# Minibinder variants against a thioredoxin-like fold protein

The target is a bacterial thioredoxin-like fold domain-containing protein.

Target sequence: MHSTIVFTDNLQKDAALSKRLNAPILLVVSQEHCPFCDLLKREVLNPMALSGDYRDKVVMREILIDLGESLINFEGKSEDAAEFAHRYDVYLTPTLLFLDPHGNELSKRIVDVNTVELFYFYLTSAIDSAREKMQ

Starting binder sequence: SLEFYKNVTYEDLERLRKGASQMLAKLRRMRAEGSEEADIADVRAEFLRQLARAVSFLENALASGDVKDKGIQEAIRARARELKQFQKLISAV

In silico complex, binder last:
């Protein structure tokens, strides 16, 4: 099974794209060992990315916090992915952050979603709110 | 969570109605702006899949017996009917 949501290790590059498109960043904070994260990706996030419905309207990216991997943060510095998530007070996965190109939260995050069947509607509401705040 | 049916809220139901209304508006806007038929079809198919999932969830919540509040039961029933109406409208775009 192929994931079509893009993993990122360079949020400064993602921020540049966000500026160019004038589109918020949706950052999915997940784990490699997270069956619910896998379910949400398979059933909602990947189809949304593939359909083109939000193409150029949101920069969708994923990081994994349980593999000890590093990323380039919004300031251009290397940082452990889990430590990056902790600076946003993110400890539960999946957590979806809606960020501007400077890493500031635009709209209410989505945390601890337990109902995949309704997730699409929570997600589109939050994306639309973030897009309005980018205006 | 194994308790998710009994946790359905009026806010959840309102999000579903607003989301379905926005799906229809988006497809109508795509057609009005002259989007390619293939693009409209892809978006329509995605929206119908998500609506079918939401309708199935609401119907299963009613069948489960886990939703005890009669007001919420009636709201779920009404919303499921409304989502099915949106499915018909979206299919026709």
């Amino acid at each position: 099974m192929h994931s079509t949501i893009v993993f990122t290790d360079n949020l400064q590059k993602d921020a540049a794209l966000s500026k160019r498109l004038n589109a918020p960043i949706l950052l999915v904070v997940s784990q490699e060992h997270c069956p619910f994260c896998d379910l949400l990706k398979r059933e909602v996030l990947n189809p949304m990315a593939l359909s083109g419905d939000y193409r150029d309207k949101v920069v969708m990216r994923e990081i994994l916090i349980d593999l000890g991997e590093s990323l380039i943060n919004f300031e251009g510095k290397s940082e452990d992915a889990a430590e990056f998530a902790h600076r946003y007070d993110v400890y539960l996965t999946p957590t979806l952050l809606f960020l501007d190109p400077h890493g500031n939260e635009l709209s209410k995050r989505i945390v601890d979603v337990n109902t995949v069947e309704l997730f699409y509607f929570y997600l589109t509401s939050a994306i639309d709110s973030a897009r309005e705040k980018m205006q | 969570s194994l308790e998710f049916y009994k946790n359905v809220t009026y806010e959840d139901l309102e999000r579903l109605r607003k989301g379905a209304s926005q799906m229809l508006a988006k497809l109508r806007r795509m057609r009005a702006e002259g989007s390619e038929e293939a693009d409209i079809a892809d978006v329509r198919a995605e929206f119908l899949r998500q609506l079918a999932r939401a309708v199935s969830f609401l119907e299963n919540a009613l069948a489960s017996g886990d939703v005890k509040d009669k007001g919420i039961q009636e709201a779920i029933r009404a919303r499921a009917r409304e989502l099915k109406q949106f499915q018909k409208l979206i299919s026709a775009v």

All structures and outcomes here are computed predictions, and none is a laboratory measurement.

## 1. D39Y

D39Y, in the binder's second helix, is computed to be favorable relative to the starting design. The aspartate has no consistent partner, whereas the tyrosine hydrogen-bonds to the backbone of target S51, probably because it reaches farther. The mutation is kept, and this variant becomes the reference, the best design so far, on which the next variant is built and against which it is judged.

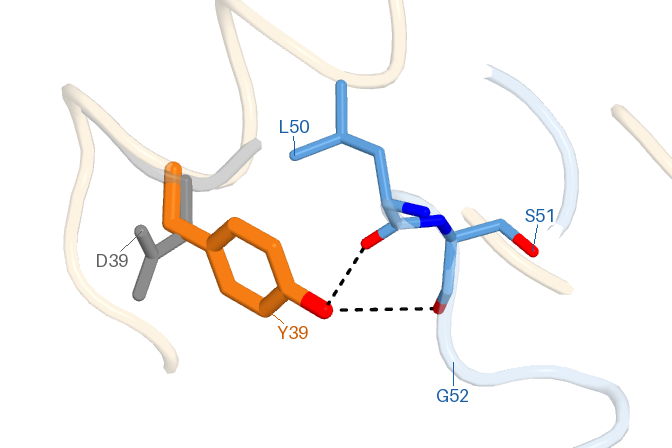
D39Y near target L50, S51 and G52, with the old binder overlaid on the new pose (old side chain gray, new orange, target residues blue). Only one of the repeated predictions is pictured each time, with dashes for its possible hydrogen bonds; the discussion ignores those that don't recur across predictions.

## 2. L51V

With L51V in helix 2, predicted binding is essentially unchanged. The leucine rests against target F121, which the shorter valine hardly reaches, and elsewhere binder K26 gains contact with target S51. Other binder residues also surround F121, which may be why this contact can be spared. The reference keeps L51.

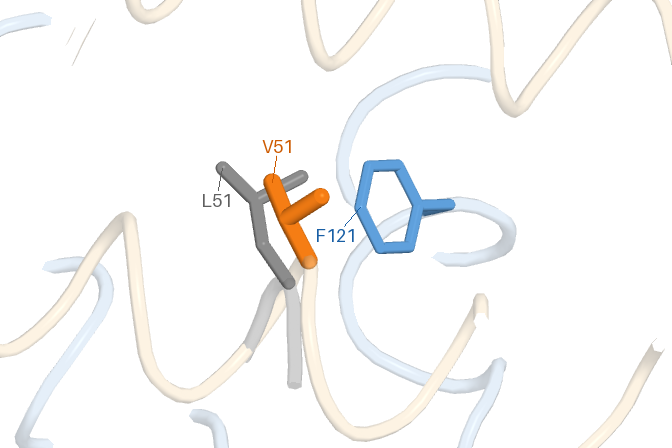
L51V beside target F121.

## 3. Q50F and R53V

Together, Q50F and R53V in helix 2 are predicted to be severely damaging. In the reference, binder Q50 hydrogen-bonds to the backbone of target E43 and lies against Y120, while binder R53 forms a salt bridge with target E43 and touches E117.

The variant cannot be placed reliably on the target. Replacing polar partners of an acidic patch with hydrophobic groups is a plausible cause, but the effects of the two mutations cannot be separated. Neither is kept.

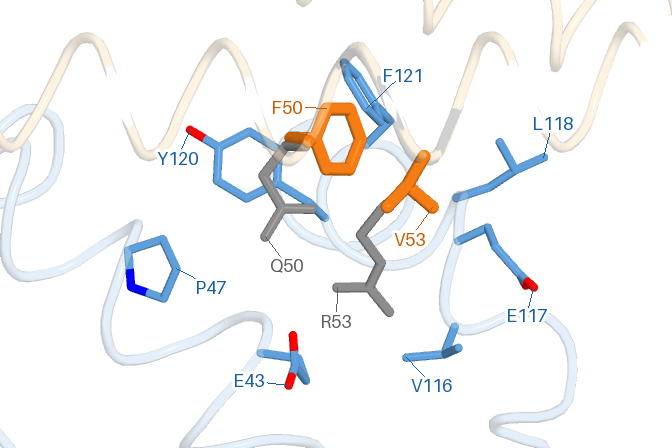
Q50F and R53V overlaid on the earlier pose, near target E43, E117 and Y120.

## 4. K26G

K26G in helix 1 is expected to reduce affinity. The lysine lies against target D53, and glycine leaves little of that contact. Binder F4 also loses contact with target N114, and binder R49 loses its salt bridge with target E43. The cost may come from the missing side chain or from glycine's tendency to loosen a helix. K26 stays.

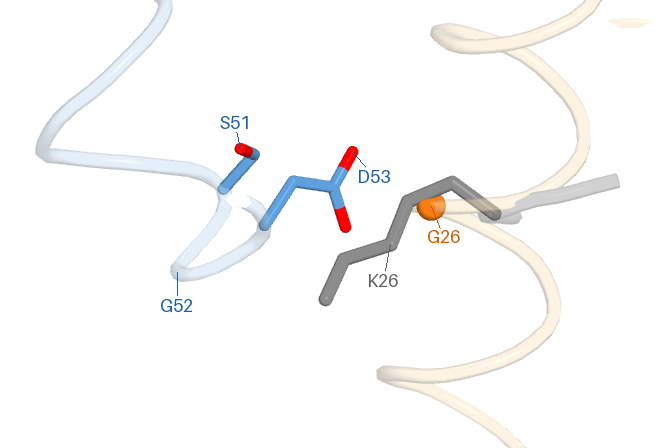
K26G next to target S51, G52 and D53.

## 5. F57Q

Computed binding goes down sharply with F57Q in helix 2. The phenylalanine ring covers target T115, E117 and L118, but the glutamine variant has no dependable modelled arrangement. A flexible polar amide is probably a poor substitute for a broad nonpolar surface here. The reference retains F57.

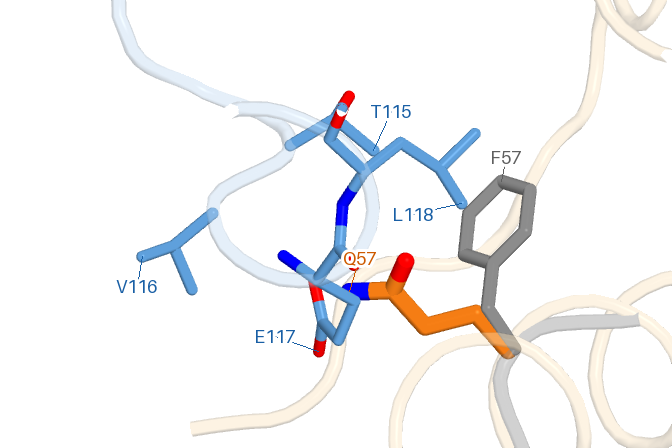
F57Q overlaid on the earlier pose, with target T115, V116, E117 and L118.

## 6. Y39W

Y39W in helix 2 is predicted to be tolerated, without a clear gain. The tyrosine's hydrogen bond to the backbone of target S51 gives way to one from tryptophan to the backbone of L50. The larger ring also touches target H2 and S51, and binder K26 gains contact with S51. Either aromatic hydrogen-bond donor seems to suit this position. Y39 remains.

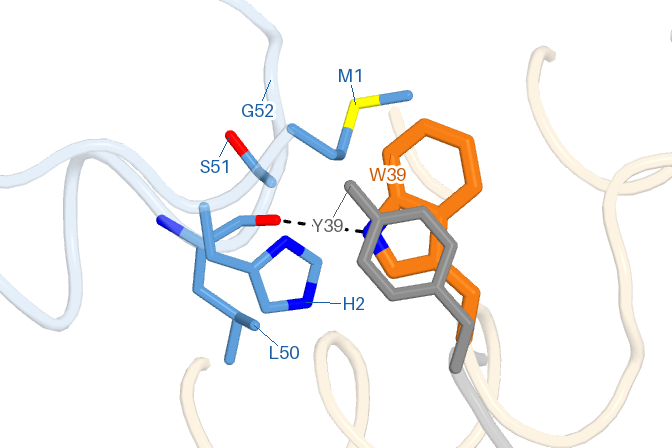
Y39W among target H2, L50 and S51.

## 7. F4I

F4I, in the binder's N-terminal loop, leaves computed binding about level. Isoleucine sits against target N114 just as phenylalanine does, suggesting that this contact does not need an aromatic ring. The mutation is not carried forward.

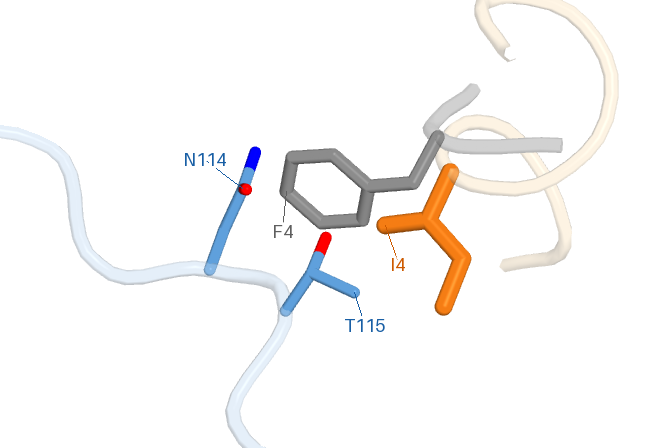
F4I beside target N114 and T115.

## 8. F4K

Predicted binding is stronger with F4K. The loop residue exchanges its contact with target N114 for a salt bridge with target E117. Since isoleucine makes no difference here, the gain probably comes from placing a positive charge near the glutamate more than from removing the ring. This variant becomes the reference.

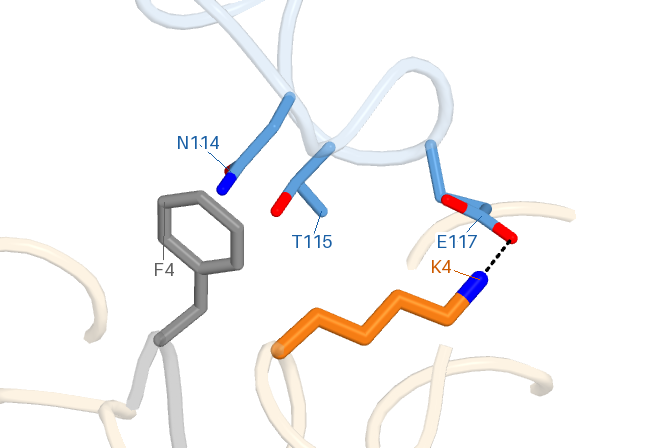
F4K with target N114, T115 and E117.

## 9. G19Y

G19Y in helix 1 is computed to be unfavorable. Glycine only grazes target F121. Tyrosine lies against target F121, T124 and S125 and hydrogen-bonds to D128 and the backbone of T124, while binder D42 and E46 gain contact with target L50.

These added contacts do not explain the result, although fitting a large ring into the space beside a glycine may impose strain. G19 is retained.

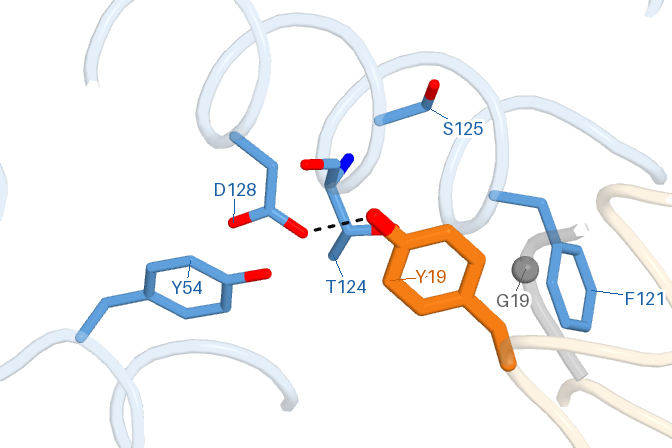
G19Y near target F121, T124, S125 and D128.

## 10. Q50R

Q50R in helix 2 makes predicted binding weaker. Arginine preserves the glutamine's hydrogen bond to the backbone of target E43 and its contact with Y120, and adds packing and a backbone hydrogen bond at target V44. Binder K26 also gains a hydrogen bond to target Y54.

Nothing in these contacts accounts for the decline. One possibility is the cost of partly burying a larger, charged group. The reference keeps Q50.

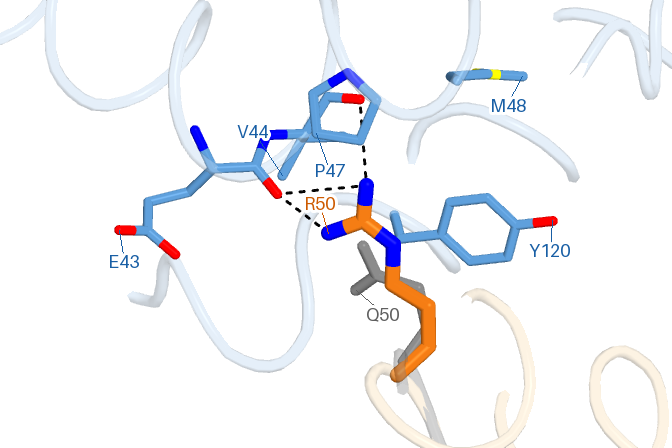
Q50R with target E43, V44 and Y120.

## 11. K26R

K26R in helix 1 is expected to have little effect on affinity. In the current reference, the lysine forms a salt bridge with target D53 and hydrogen-bonds to its backbone. Arginine keeps the salt bridge and trades the backbone bond for packing against D53, so the two basic residues appear interchangeable. The reference is unchanged.

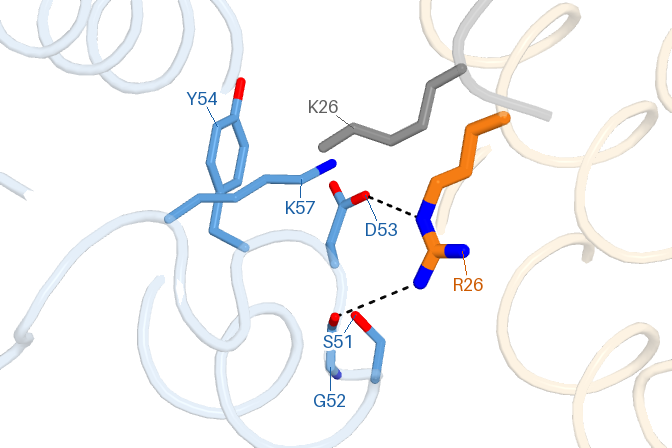
K26R near target S51, D53, Y54 and K57.

## 12. L16Y

Predicted binding is much weaker with L16Y in helix 1. Both side chains contact target L118 and F121, and tyrosine adds a hydrogen bond to target Y122, so the contacts alone do not explain the drop. Its hydroxyl-tipped ring may be too long or too polar for this hydrophobic patch. L16 stays.

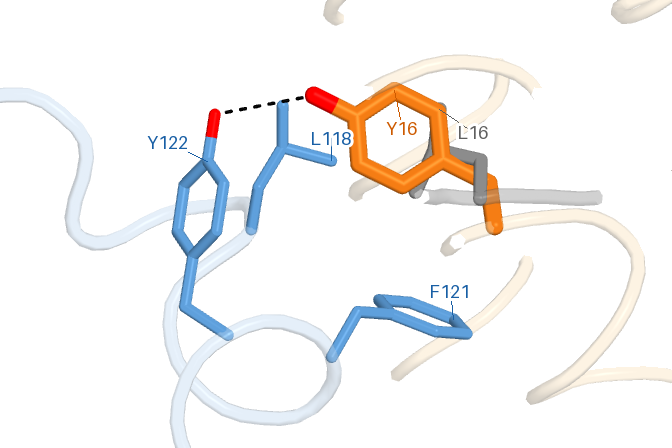
L16Y against target L118, F121 and Y122.

## 13. A54K

A54K in helix 2 is computed to be highly unfavorable. The alanine's methyl group sits against target F121, and with lysine the binder's placement becomes too uncertain to assign contacts. There is probably neither room nor a suitable environment for a long, charged side chain. The mutation is dropped.

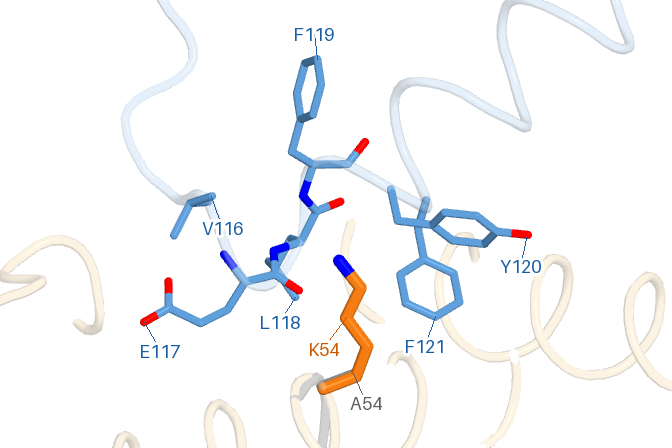
A54K overlaid on the earlier pose, near target E117, L118, Y120 and F121.

## 14. R53K

Computed binding holds steady with R53K in helix 2. Arginine engages target E43 through a salt bridge and a backbone hydrogen bond, while lysine rests against target E117 instead. Binder F47 gains contact with target S51, and binder Q50 with target F121, which may offset the loss at E43. The reference retains R53.

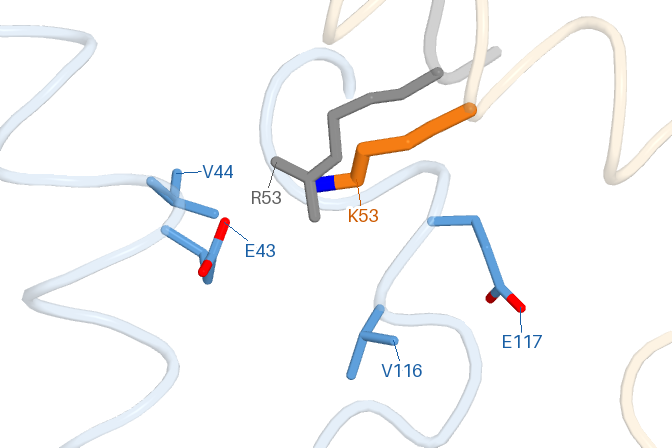
R53K with target E43, V44, V116 and E117.

## 15. K26H

K26H in helix 1 is expected to enhance affinity. The lysine's salt bridge and backbone hydrogen bond with target D53 are lost, but histidine lies against D53 and hydrogen-bonds both to it and to the backbone of target S51. Binder Q22 gains a hydrogen bond to target Y54, and binder F47 and Q50 meet target S51 and F121, respectively.

Taken with the glycine and arginine variants, this suggests that well-placed hydrogen bonds matter more here than a full positive charge. The variant is the new reference.

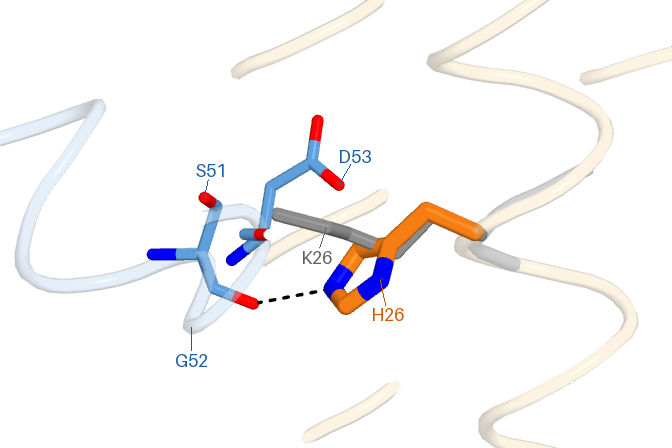
K26H beside target S51, G52 and D53, with the old binder overlaid on the new pose.

## 16. M30H

Computed binding goes down with M30H in helix 1. Neither side chain does more than brush target S51, so direct contacts offer no explanation. Elsewhere, binder Q22 switches its hydrogen bond from target Y54 to D128, and binder Q50 loses contact with target F121. The effect may be indirect, through a shift in how the helices sit. M30 is kept.

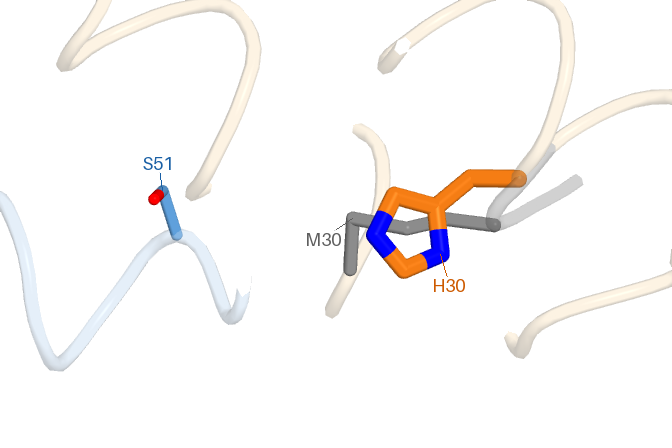
M30H near target S51.

## 17. R15I and E46F

The combination of R15I in helix 1 and E46F in helix 2 is predicted to be advantageous. Isoleucine keeps the arginine's contacts with target Y122 and S125 and adds F121. Where the glutamate touches only target P47, phenylalanine spreads across V44, P47, M48 and Y120.

Binder Q22 gains a hydrogen bond to target D128, and binder Y39 reaches target H2. In exchange, binder F47 leaves target S51, and binder R49 and Q50 lose their polar links to target E43. Fuller coverage of nonpolar surface plausibly outweighs these losses, though neither mutation is tested alone. Both enter the reference.

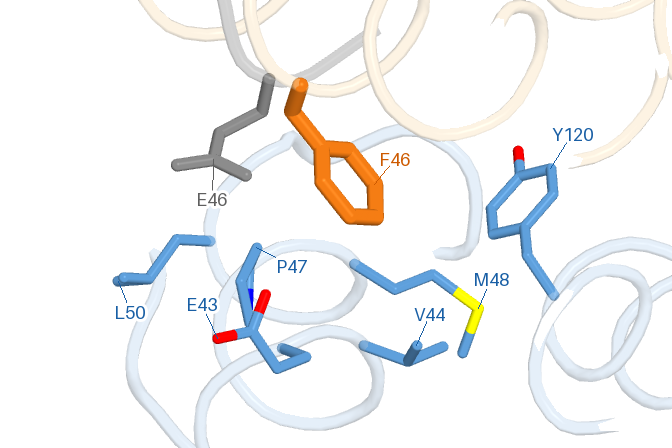
E46F among target V44, P47, M48 and Y120.

## 18. L16F

L16F in helix 1 is computed to be roughly neutral. Phenylalanine keeps the leucine's contacts with target L118 and F121 and adds Y122, but binder Y39, L51 and F57 lose contact with target H2, F121 and T115, respectively. Since a ring is accepted, the tyrosine in variant 12 may suffer mainly from its hydroxyl, although the two references differ. L16 remains.

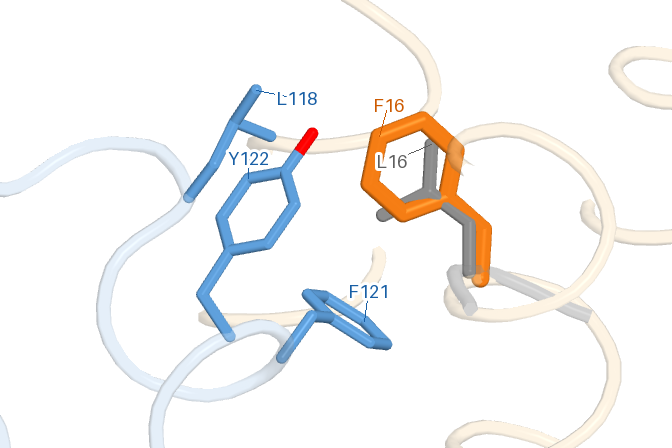
L16F against target L118, F121 and Y122.

## 19. R53K

R53K, now made on the updated reference, is again predicted to be tolerated without a gain. This time lysine reproduces the arginine's salt bridge with target E43 and its contact with E117, and binder Q50 regains its hydrogen bond to the E43 backbone. Either basic residue appears to serve between these glutamates. The reference keeps R53.

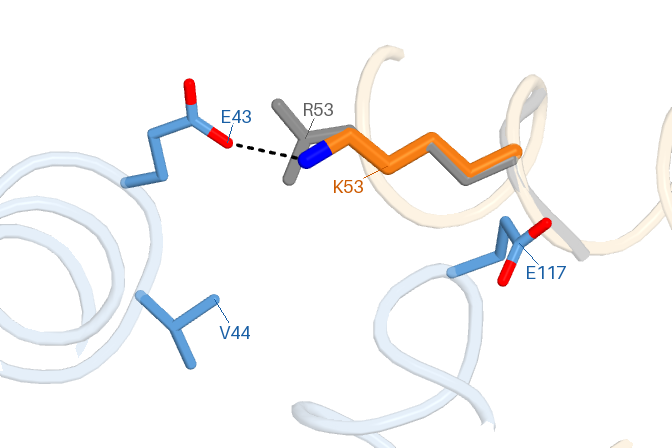
R53K near target E43, V44 and E117.

## The best design and what the predictions favor

The best design overall is variant 17: SLEKYKNVTYEDLEILRKGASQMLAHLRRMRAEGSEEAYIADVRAFFLRQLARAVSFLENALASGDVKDKGIQEAIRARARELKQFQKLISAV

It carries F4K, R15I, K26H, D39Y and E46F. Its predicted binding is much stronger than that of the starting design, and its interface is modelled with confidence.

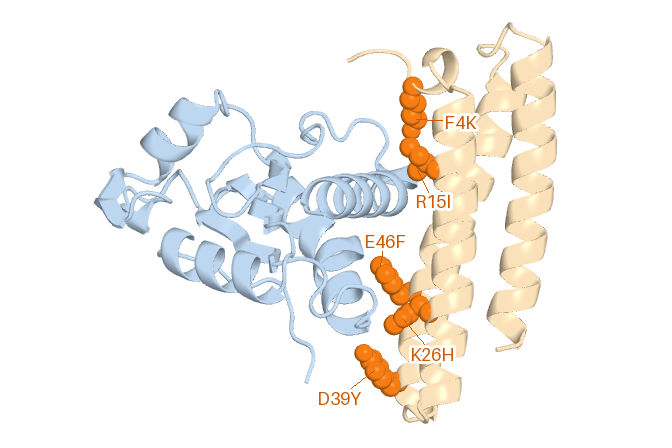
The final complex, with the target in pale blue, the binder in pale orange and side chains that differ from the start as orange spheres.

The predictions favor a close-fitting nonpolar center over target L118, Y120 and F121, supplied by binder L16, M23, F47, L51, A54 and F57. Among the residues tried, alanine is preferred at 54 and phenylalanine at 57, while 16 accepts leucine or phenylalanine and 51 accepts leucine or valine. Binder I15 and F46, favored as a pair, broaden this surface, with F46 reaching target V44, P47 and M48.

Around that center, the predictions favor matched polar groups: lysine at binder position 4 for target E117, arginine or lysine at 53 near target E43 and E117, histidine at 26 for target S51 and D53, and tyrosine or tryptophan at 39 for the target backbone at L50 and S51. Glutamine remains the preferred residue at binder position 50.

The changes to avoid most, given their large predicted losses, are tyrosine at binder position 16, lysine at 54, glutamine at 57 and the joint hydrophobic replacement of Q50 and R53. Tyrosine at 19, glycine at 26, histidine at 30 and arginine at 50 are also computed to be unfavorable, even where they add contacts.